A protein surface that mixes exposed hydrophobic side chains with acidic and basic ones poses a double problem: a binder has to cover the greasy parts without burying charges that lack a partner. Such a site lies on the polymerase beta nucleotidyltransferase domain-containing protein from Carboxydocella, the target here of a 93-residue minibinder. All the structures and binding outcomes that follow came from computation, not measurement.

Target sequence: MSKESIYSLEDIKNKLEPIFRKFGLKRAAVFGSYARKEASMSSDVDLLVLLDDTFELEKYLKFEAAVKRALKKNVDILEYRCINPVMRDDILKEAIEIYGNKRQENTPGNS

Starting binder: ELEEILEEMFKEYKSMSKEEKEKFLEEAKKSGFYYSILYGSPPRFPLEGNYLIWYDNKKEEFALYELVDGKYVKKDSVPAEDGIFELYKRFLN

A model of the two together, with the target as the first chain:
């Protein structure tokens, strides 16, 4: 009866955007089966993130927990700067950005 | 020897069709170690025994942490250019 067993990209964006903003992410994208619109009920959400320099282990663990709680699904998180060069083009080709922070307003500092 | 195996896997991956790549990646996800190699290291990679590996982007290193009394304590590290596998080999010892 319902299609809500498989998230749309809009659902994922809406659920995660407050978390991305709270934790100060620079960018996030979905890749994998959800980006290709081939996801099944058992599909993990593949999330590509760009973290800023404030992320240390404890902050990351809190972020990861918040994401997994919000989606109530397995989530594979990959960092943009950690992508294996061999696979980078393939991953970036299919990735669909769901959060972007290209503005400089939240880090005006003198450095 | 393991580096040679991994290089062959990446070489084969680049030649695969879209369908073959999807199948290969699904199998790689079943092994967390291969997932880190194929997609690049995630910010953290859990290990057995209350251990994990963390990629520190600022220091450009992989660091091994142990959970001790509710806190993660850094036990070892390698430069990122050495690769996550070098740290993992030390963990196995």
């Amino acid at each position: 009866m319902s299609k809500e067993s498989i998230y749309s990209l809009e659902d994922i964006k809406n659920k995660l955007e407050p978390i991305f903003r709270k934790f100060g992410l620079k960018r996030a994208a979905v890749f994998g089966s959800y980006a290709r619109k081939e996801a099944s009920m058992s599909s993990d959400v593949d999330l590509l993130v760009l973290l800023d320099d404030t992320f240390e282990l404890e902050k990351y663990l809190k972020f990861e927990a918040a994401v997994k709680r919000a989606l109530k699904k397995n989530v594979d998180i990959l960092e943009y700067r950690c992508i294996n060069p061999v696979m980078r083009d393939d991953i970036l080709k299919e990735a669909i950005e769901i959060y972007g922070n290209k503005r400089q307003e939240n880090t005006p500092g003198n450095s | 020897e393991l580096e040679e195996i991994l290089e062959e896997m990446f070489k084969e991956y680049k030649s695969m069709s879209k369908e073959e790549k999807e199948k290969f990646l699904e199998e790689a996800k079943k092994s967390g170690f291969y997932y880190s190699i194929l997609y690049g290291s995630p910010p953290r990679f859990p290990l057995e025994g209350n251990y994990l590996i963390w990629y520190d982007n600022k220091k450009e290193e992989f660091a091994l942490y142990e959970l001790v009394d509710g806190k993660y304590v850094k036990k070892d590290s390698v430069p990122a250019e050495d690769g996550i596998f070098e740290l993992y080999k030390r963990f196995l010892n």

The starting binder, which could not be placed reliably on the target, served as the first lead. Each round made one or more swaps in the current lead and was judged against it.

The first round introduced K21Q and Y72F, and the target was predicted to find the result a looser partner. The swaps removed a charge from the binder's second helix and a hydroxyl from its fourth strand. Neither design had a dependable pose, so contacts could not explain the difference. Both swaps were dropped.

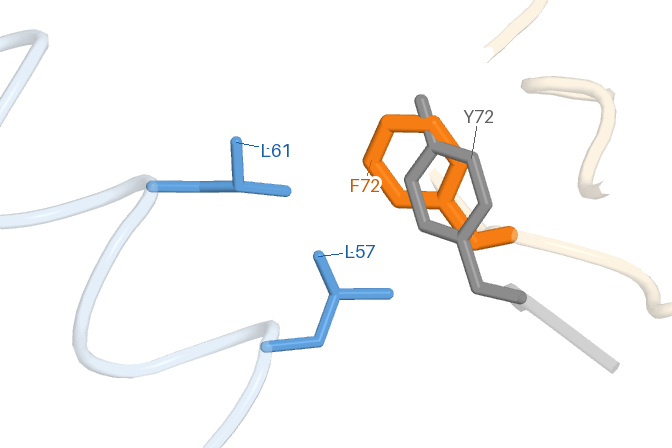
Y72F near the target's L57 and L61, with the old side chain gray, the new one orange and target residues blue, as in all close-ups. These views use one predicted model apiece and draw its polar contacts as dashes; a bond that most other predictions lack is treated as absent in the text.

For Y39R, in the binder's third helix, the predicted binding outlook was positive, and a defined pose emerged. R39 formed a salt bridge with the target's D46, lay against its D76 and M87, and made a backbone-to-backbone hydrogen bond with its N84. Arginine plausibly suited this spot because it carries a positive charge on a stem long enough to reach the acids past hydrophobic neighbors. This became the current lead.

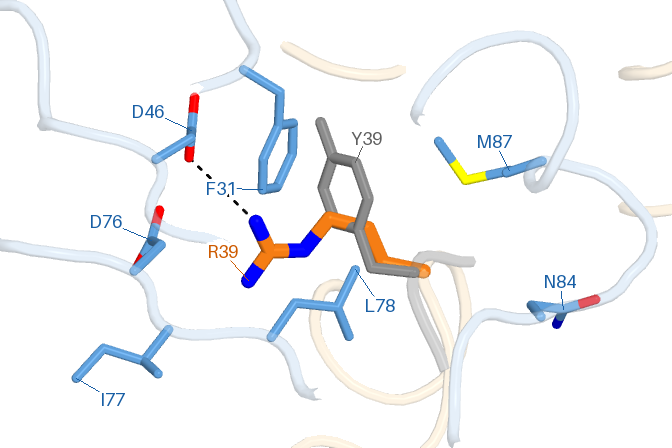
Y39R amid the target's F31, D46, D76, L78, N84 and M87.

When I37M, L38F and S41P were modeled together, the complex was stabilized. F38 kept the leucine's backbone hydrogen bond to the target's N84 and its contact with M87. M37 only grazed N84, where the isoleucine had made a backbone hydrogen bond, and P41, lacking an amide hydrogen, gave up the serine's backbone bond to the target's C82. The binder's R39 gained contact with the target's L78. Better seating of this segment may have outweighed the lost bonds, though no single swap could be credited. All three were kept.

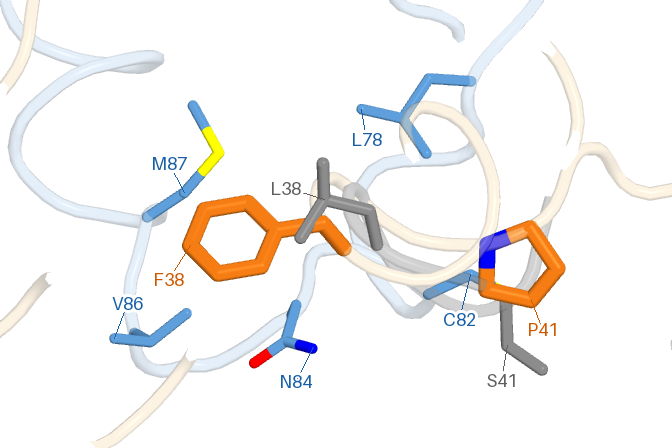
L38F and S41P beside the target's L78, C82, N84, V86 and M87.

Under F38P and N57S, predicted affinity fell sharply, and the pose became uncertain. Proline could have distorted the helix where F38 met the target's N84 and M87. Serine may have been too short to replace the binder's N57, a loop residue that hydrogen-bonded to the backbone of the target's L51 and rested on R81. The lead stayed as it was.

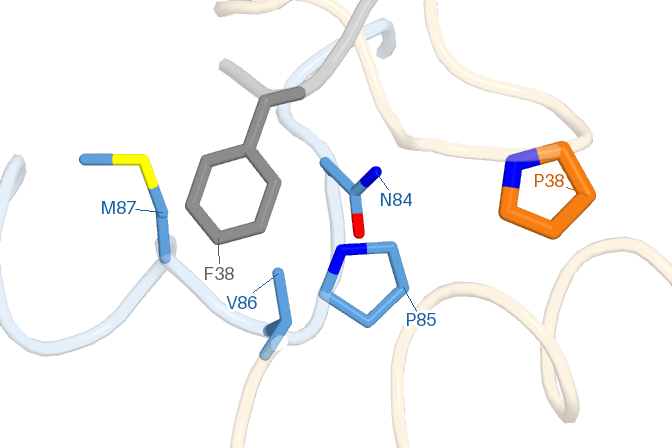
F38P laid onto the earlier pose, near the target's N84, P85, V86 and M87.

The complex bearing G40N was predicted to be far looser than that of the current lead, with no trustworthy pose. G40, in the loop after the binder's third helix, had only skimmed the target's L78, C82 and N84. Its value probably lay in leaving room, or in adopting backbone angles that other residues find difficult. The glycine was retained.

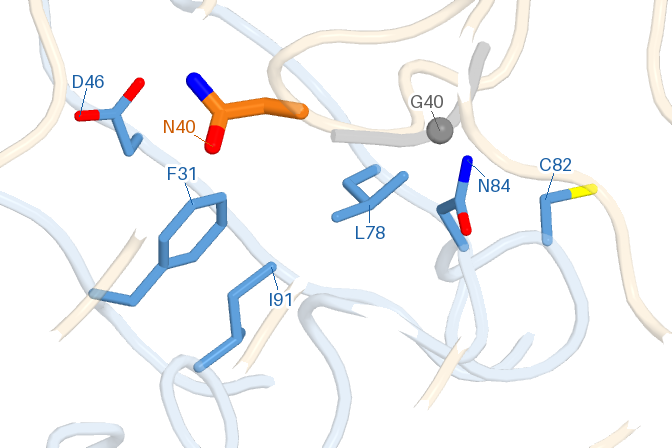
G40N laid onto the earlier pose, among the target's F31, D46, L78, C82 and N84.

After G40I and K58R, the modeled interface was much less stable, and again no pose held. The binder's K58 had rested against the target's D53, and arginine preserved its charge. The previous round made G40I the likelier cause, since a polar and a hydrophobic replacement had now fared alike. Neither swap was kept.

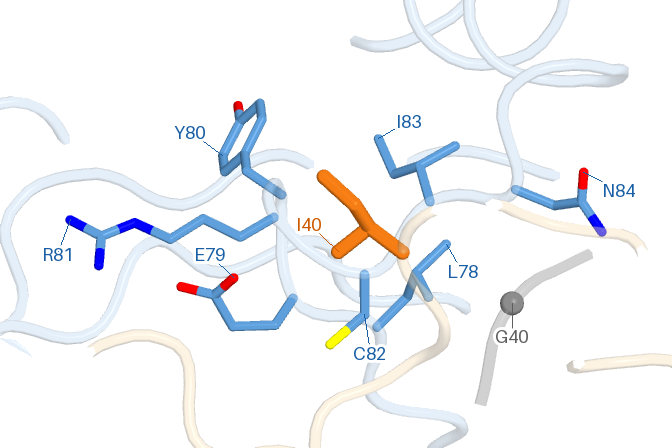
G40I laid onto the earlier pose, along the target's stretch from L78 to N84.

With F10Y, L25N and R39Q built in, the target was expected to find the binder a far looser partner. Glutamine could not reproduce the salt bridge between R39 and the target's D76, asparagine put a polar group where L25 had touched the target's M87, and tyrosine added a hydroxyl near the target's N84 and V86. Any of these might have contributed to the loss of a reliable pose, and all were discarded.

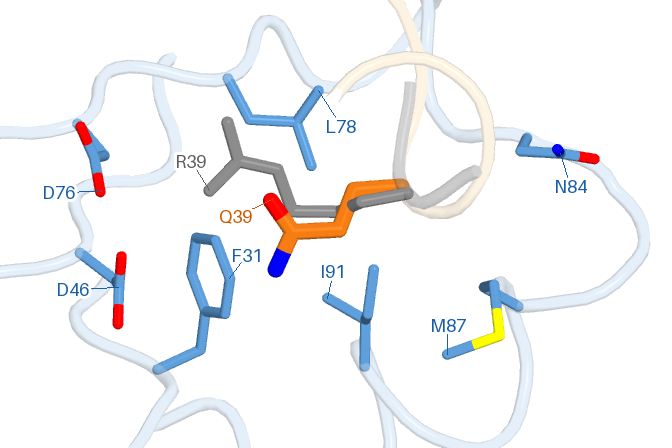
R39Q with the target's F31, D46, D76, L78 and N84.

For F10N, R39L and P43Y, the computed outlook was negative, although the pose survived. L39 kept the backbone bond to the target's N84 and nestled among F31, L78, M87 and I91, but lost the salt bridge to D76. N10 gained a hydrogen bond to the target's N84, and Y43, in the loop, gained one to its E79. These additions apparently did not repay what was lost, perhaps chiefly the charge pair. The lead was unchanged.

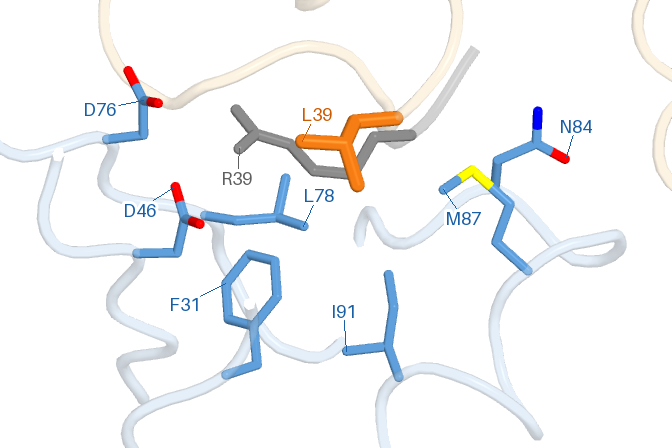
R39L among the target's F31, D76, L78, M87 and I91.

When L6F and W54F were modeled, the complex was stabilized. Position 6, in the binder's first helix, made no lasting contact with either side chain. On the second strand, F54 kept the tryptophan's contacts with the target's E56, L57 and Y60 but no longer reached its F55. The smaller ring may have fitted more comfortably, or F6 may have helped the binder's own fold. Both were carried forward.

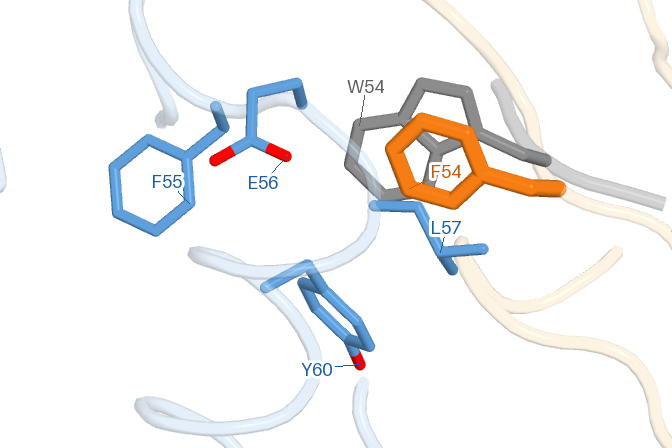
W54F against the target's F55, E56, L57 and Y60.

Under F38I, P41L and Y72H, computed affinity dropped steeply, leaving no dependable pose. F38 had covered the target's V86 and M87, P41 had brushed its L78 and C82, and Y72 had lain on its L57 and L61. A polar histidine would be a poor match for those leucines, but the other swaps could also have reshaped the segment around the binder's R39. None was adopted.

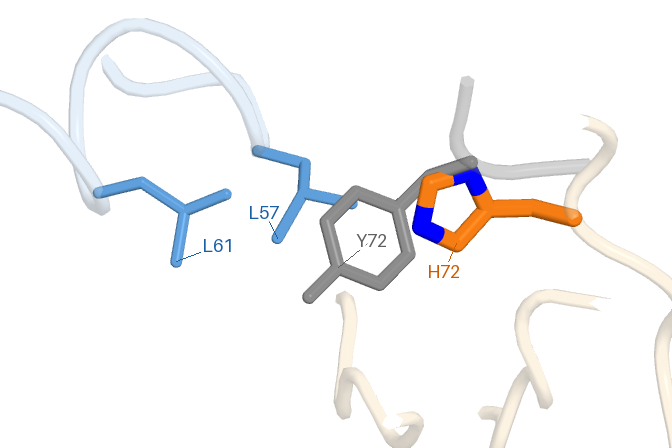
Y72H laid onto the earlier pose, facing the target's L57 and L61.

The complex bearing F10H and Y13F, both in the first helix, was predicted to be about as tight as that of the current lead. H10 still touched the target's V86, though not N84. F13 still covered the target's V86 and M87 but lost the tyrosine's hydrogen bond to D90, and the binder's R39 slipped off M87. The ring at position 13 thus seemed to matter more than its hydroxyl. The lead was retained.

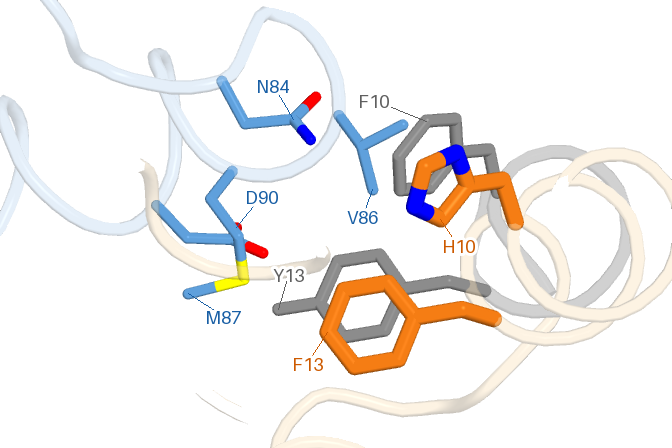
Y13F and F10H near the target's N84, V86, M87 and D90.

After P43F, the modeled interface was about as stable as before. The proline had touched the target's Y60 and I77, whereas the phenylalanine found no steady partner. Its neighbors seemed to compensate: P42 took up the target's Y60, and R39 and P41 hydrogen-bonded to the backbone of the target's I77 and E79, respectively. Meanwhile F10 and F38 lost ties to the target's N84, and Y13 to its D90. The swap was not kept.

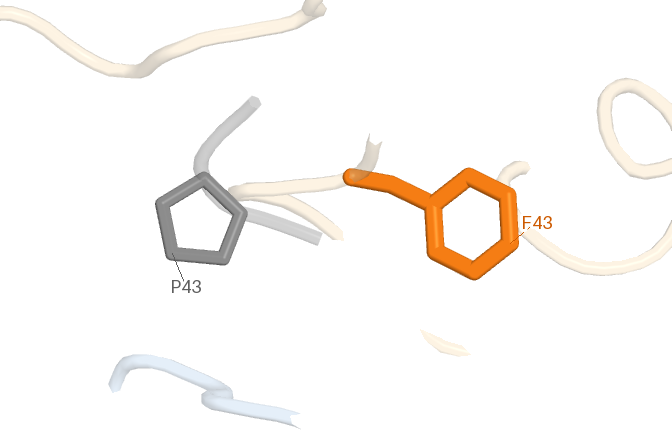
P43F with the old binder laid onto the new pose and no target residue close enough to draw.

With Y34M engineered into the third helix, the target was predicted to find the binder a tighter partner. Neither side chain made steady contact with the target, so the contacts offered no explanation. An effect on packing within the binder was one possibility. This became the current lead.

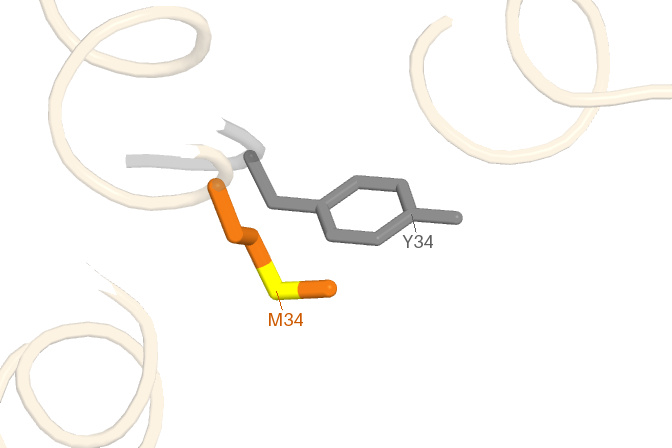
Y34M, with no target residue close enough to draw.

For L52V and Y72F, the predicted outlook was negative. On the binder's second strand, L52 had reached the target's L57, and the shorter valine did not. F72 preserved the tyrosine's contacts with the target's L57 and L61, while the binder's R44 lost contact with the target's E64. The shortened side chain was a natural suspect, but Y72F had also been part of the weaker first-round design. Both were dropped.

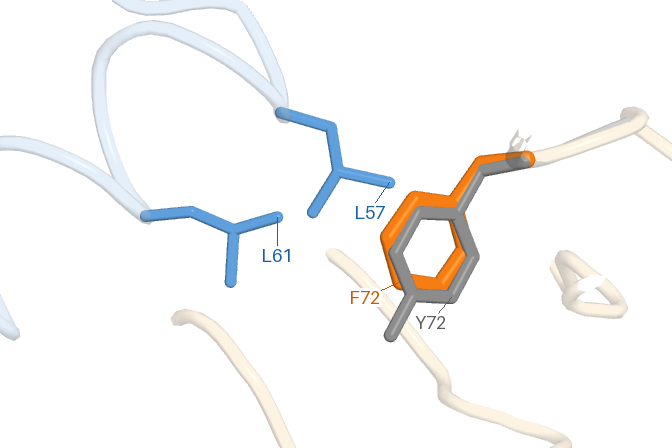
Y72F against the target's L57 and L61.

When L25M, R39S and Y55F were modeled, the complex was greatly destabilized and could no longer be positioned reliably. In the current lead, R39 bridged to both D46 and D76 of the target and leaned on its F31 and M87, a reach that serine could not match. That was plausibly the main loss, although L25 had also touched the target's M87, and the binder's Y55 its C82. The lead stood.

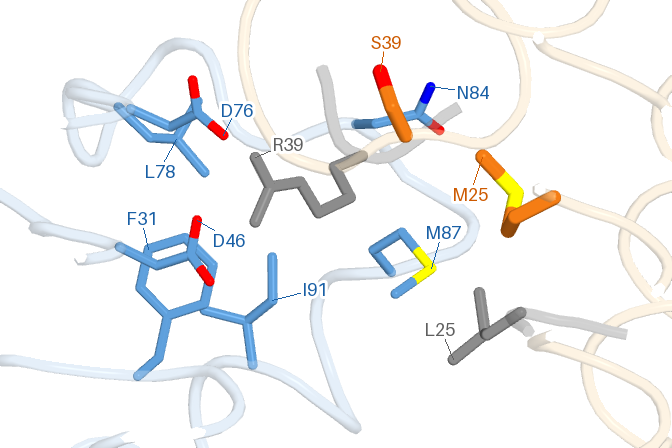
R39S and L25M with the target's F31, D46, D76, N84 and M87.

Under Y13L and P43F, predicted affinity went down. L13 held on to the target's V86 but lost M87 and the hydrogen bond to D90. F43 again found no steady partner while its loop neighbors gained contacts, and the binder's F10 and R44 lost their hold on the target's N84 and V86 and on its Y60, respectively. Since P43F alone had been roughly neutral in an earlier lead, losing the ring at position 13 was the likelier cause. Neither swap was kept.

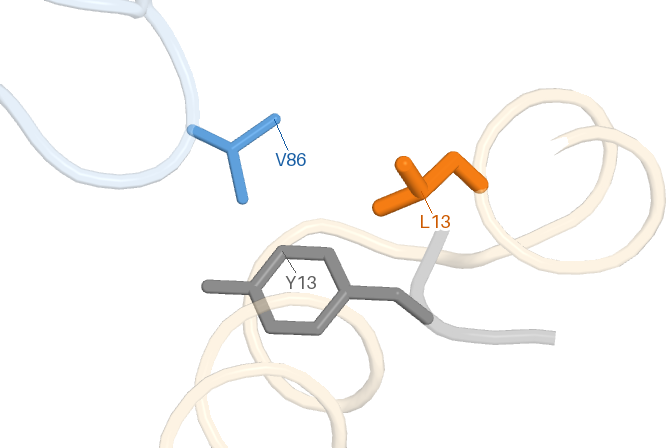
Y13L beside the target's V86, with the old binder laid onto the new pose.

The complex bearing P42S and F85L was predicted to be tighter than that of the current lead. Serine, like the proline before it, only grazed the target's I77, and position 85, in the binder's fourth helix, stayed out of steady contact. The binder's F38 even lost contact with the target's M87, so the contacts did not account for the gain. Both swaps were carried forward.

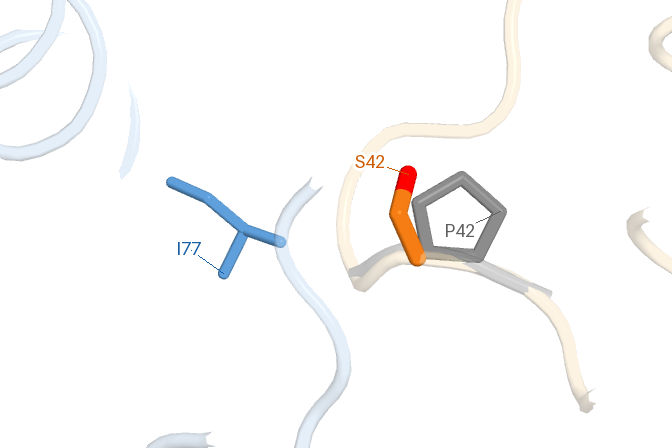
P42S next to the target's I77.

After F10Y and F54W, the modeled interface was less stable. Y10 kept the contact with the target's V86 and added a hydrogen bond to N84, while W54 regained the target's F55. Additional contacts evidently did not guarantee a better prediction. The result agreed with the earlier gain that accompanied W54F, though position 54 was never changed alone. The lead was unchanged.

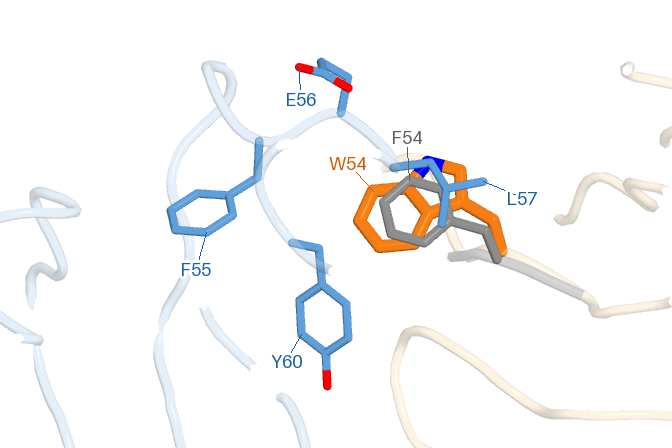
F54W against the target's F55, E56, L57 and Y60.

With Y13H, the target was predicted to find the binder a far looser partner, and the pose became unreliable. Y13 had covered the target's V86 and M87. Phenylalanine had been tolerated here and leucine apparently less so, suggesting that this patch needed a broad hydrophobic ring, which the smaller, more polar histidine could not supply. The swap was discarded.

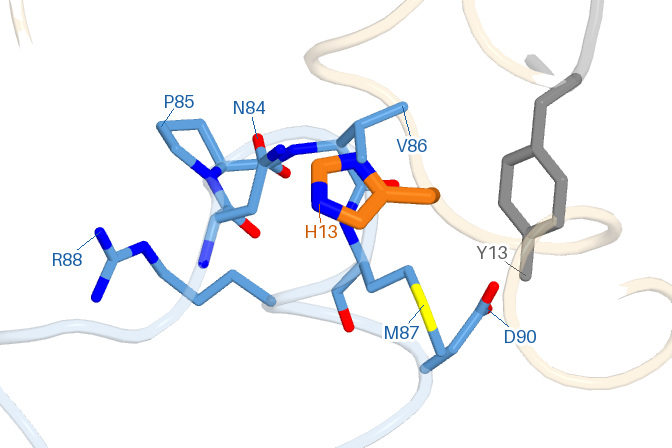
Y13H laid onto the earlier pose, near the target's N84, V86, M87 and D90.

The best design overall was therefore the lead established by P42S and F85L, which also carried L6F, Y34M, I37M, L38F, Y39R, S41P and W54F. It had a well-defined modeled interface and was predicted to bind far better than the starting binder.

Final binder: ELEEIFEEMFKEYKSMSKEEKEKFLEEAKKSGFMYSMFRGPSPRFPLEGNYLIFYDNKKEEFALYELVDGKYVKKDSVPAEDGILELYKRFLN

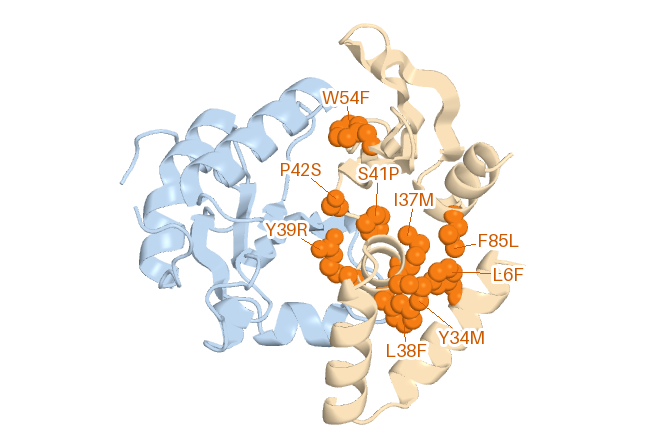
The final complex, with the target pale blue, the binder pale orange and side chains that differ from the start shown as orange spheres.

For this target, the predictions favored a long, positively charged side chain at binder position 39, where arginine paired with the target's D76, and at times D46, while lying on F31 and L78. They favored glycine beside it, and an undistorted backbone from 37 to 39 that could hydrogen-bond to the target's N84.

Two hydrophobic patches flanked this anchor. The target's V86 and M87 were covered by the binder's F10, Y13 and L25, with tyrosine or phenylalanine preferred at 13. The target's L57, Y60 and L61 were met by the binder's L52, F54, Y65 and Y72, where the evidence, all from combined swaps, leaned toward leucine at 52, phenylalanine at 54 and tyrosine at 72. Polar links completed the model, though none was tested alone: the binder's K21 and R44 paired with the target's D90 and E64, respectively, and the binder's N57 hydrogen-bonded to the target's R81 and the backbone of L51.

The predictions argued against adding a side chain at 40, placing histidine at 13 and, less directly, removing the charge at 39 or putting proline at 38. They also discouraged adding bulk or hydrogen bonds merely to make more contacts, and favored attention to positions such as 34 that had no steady contact with the target.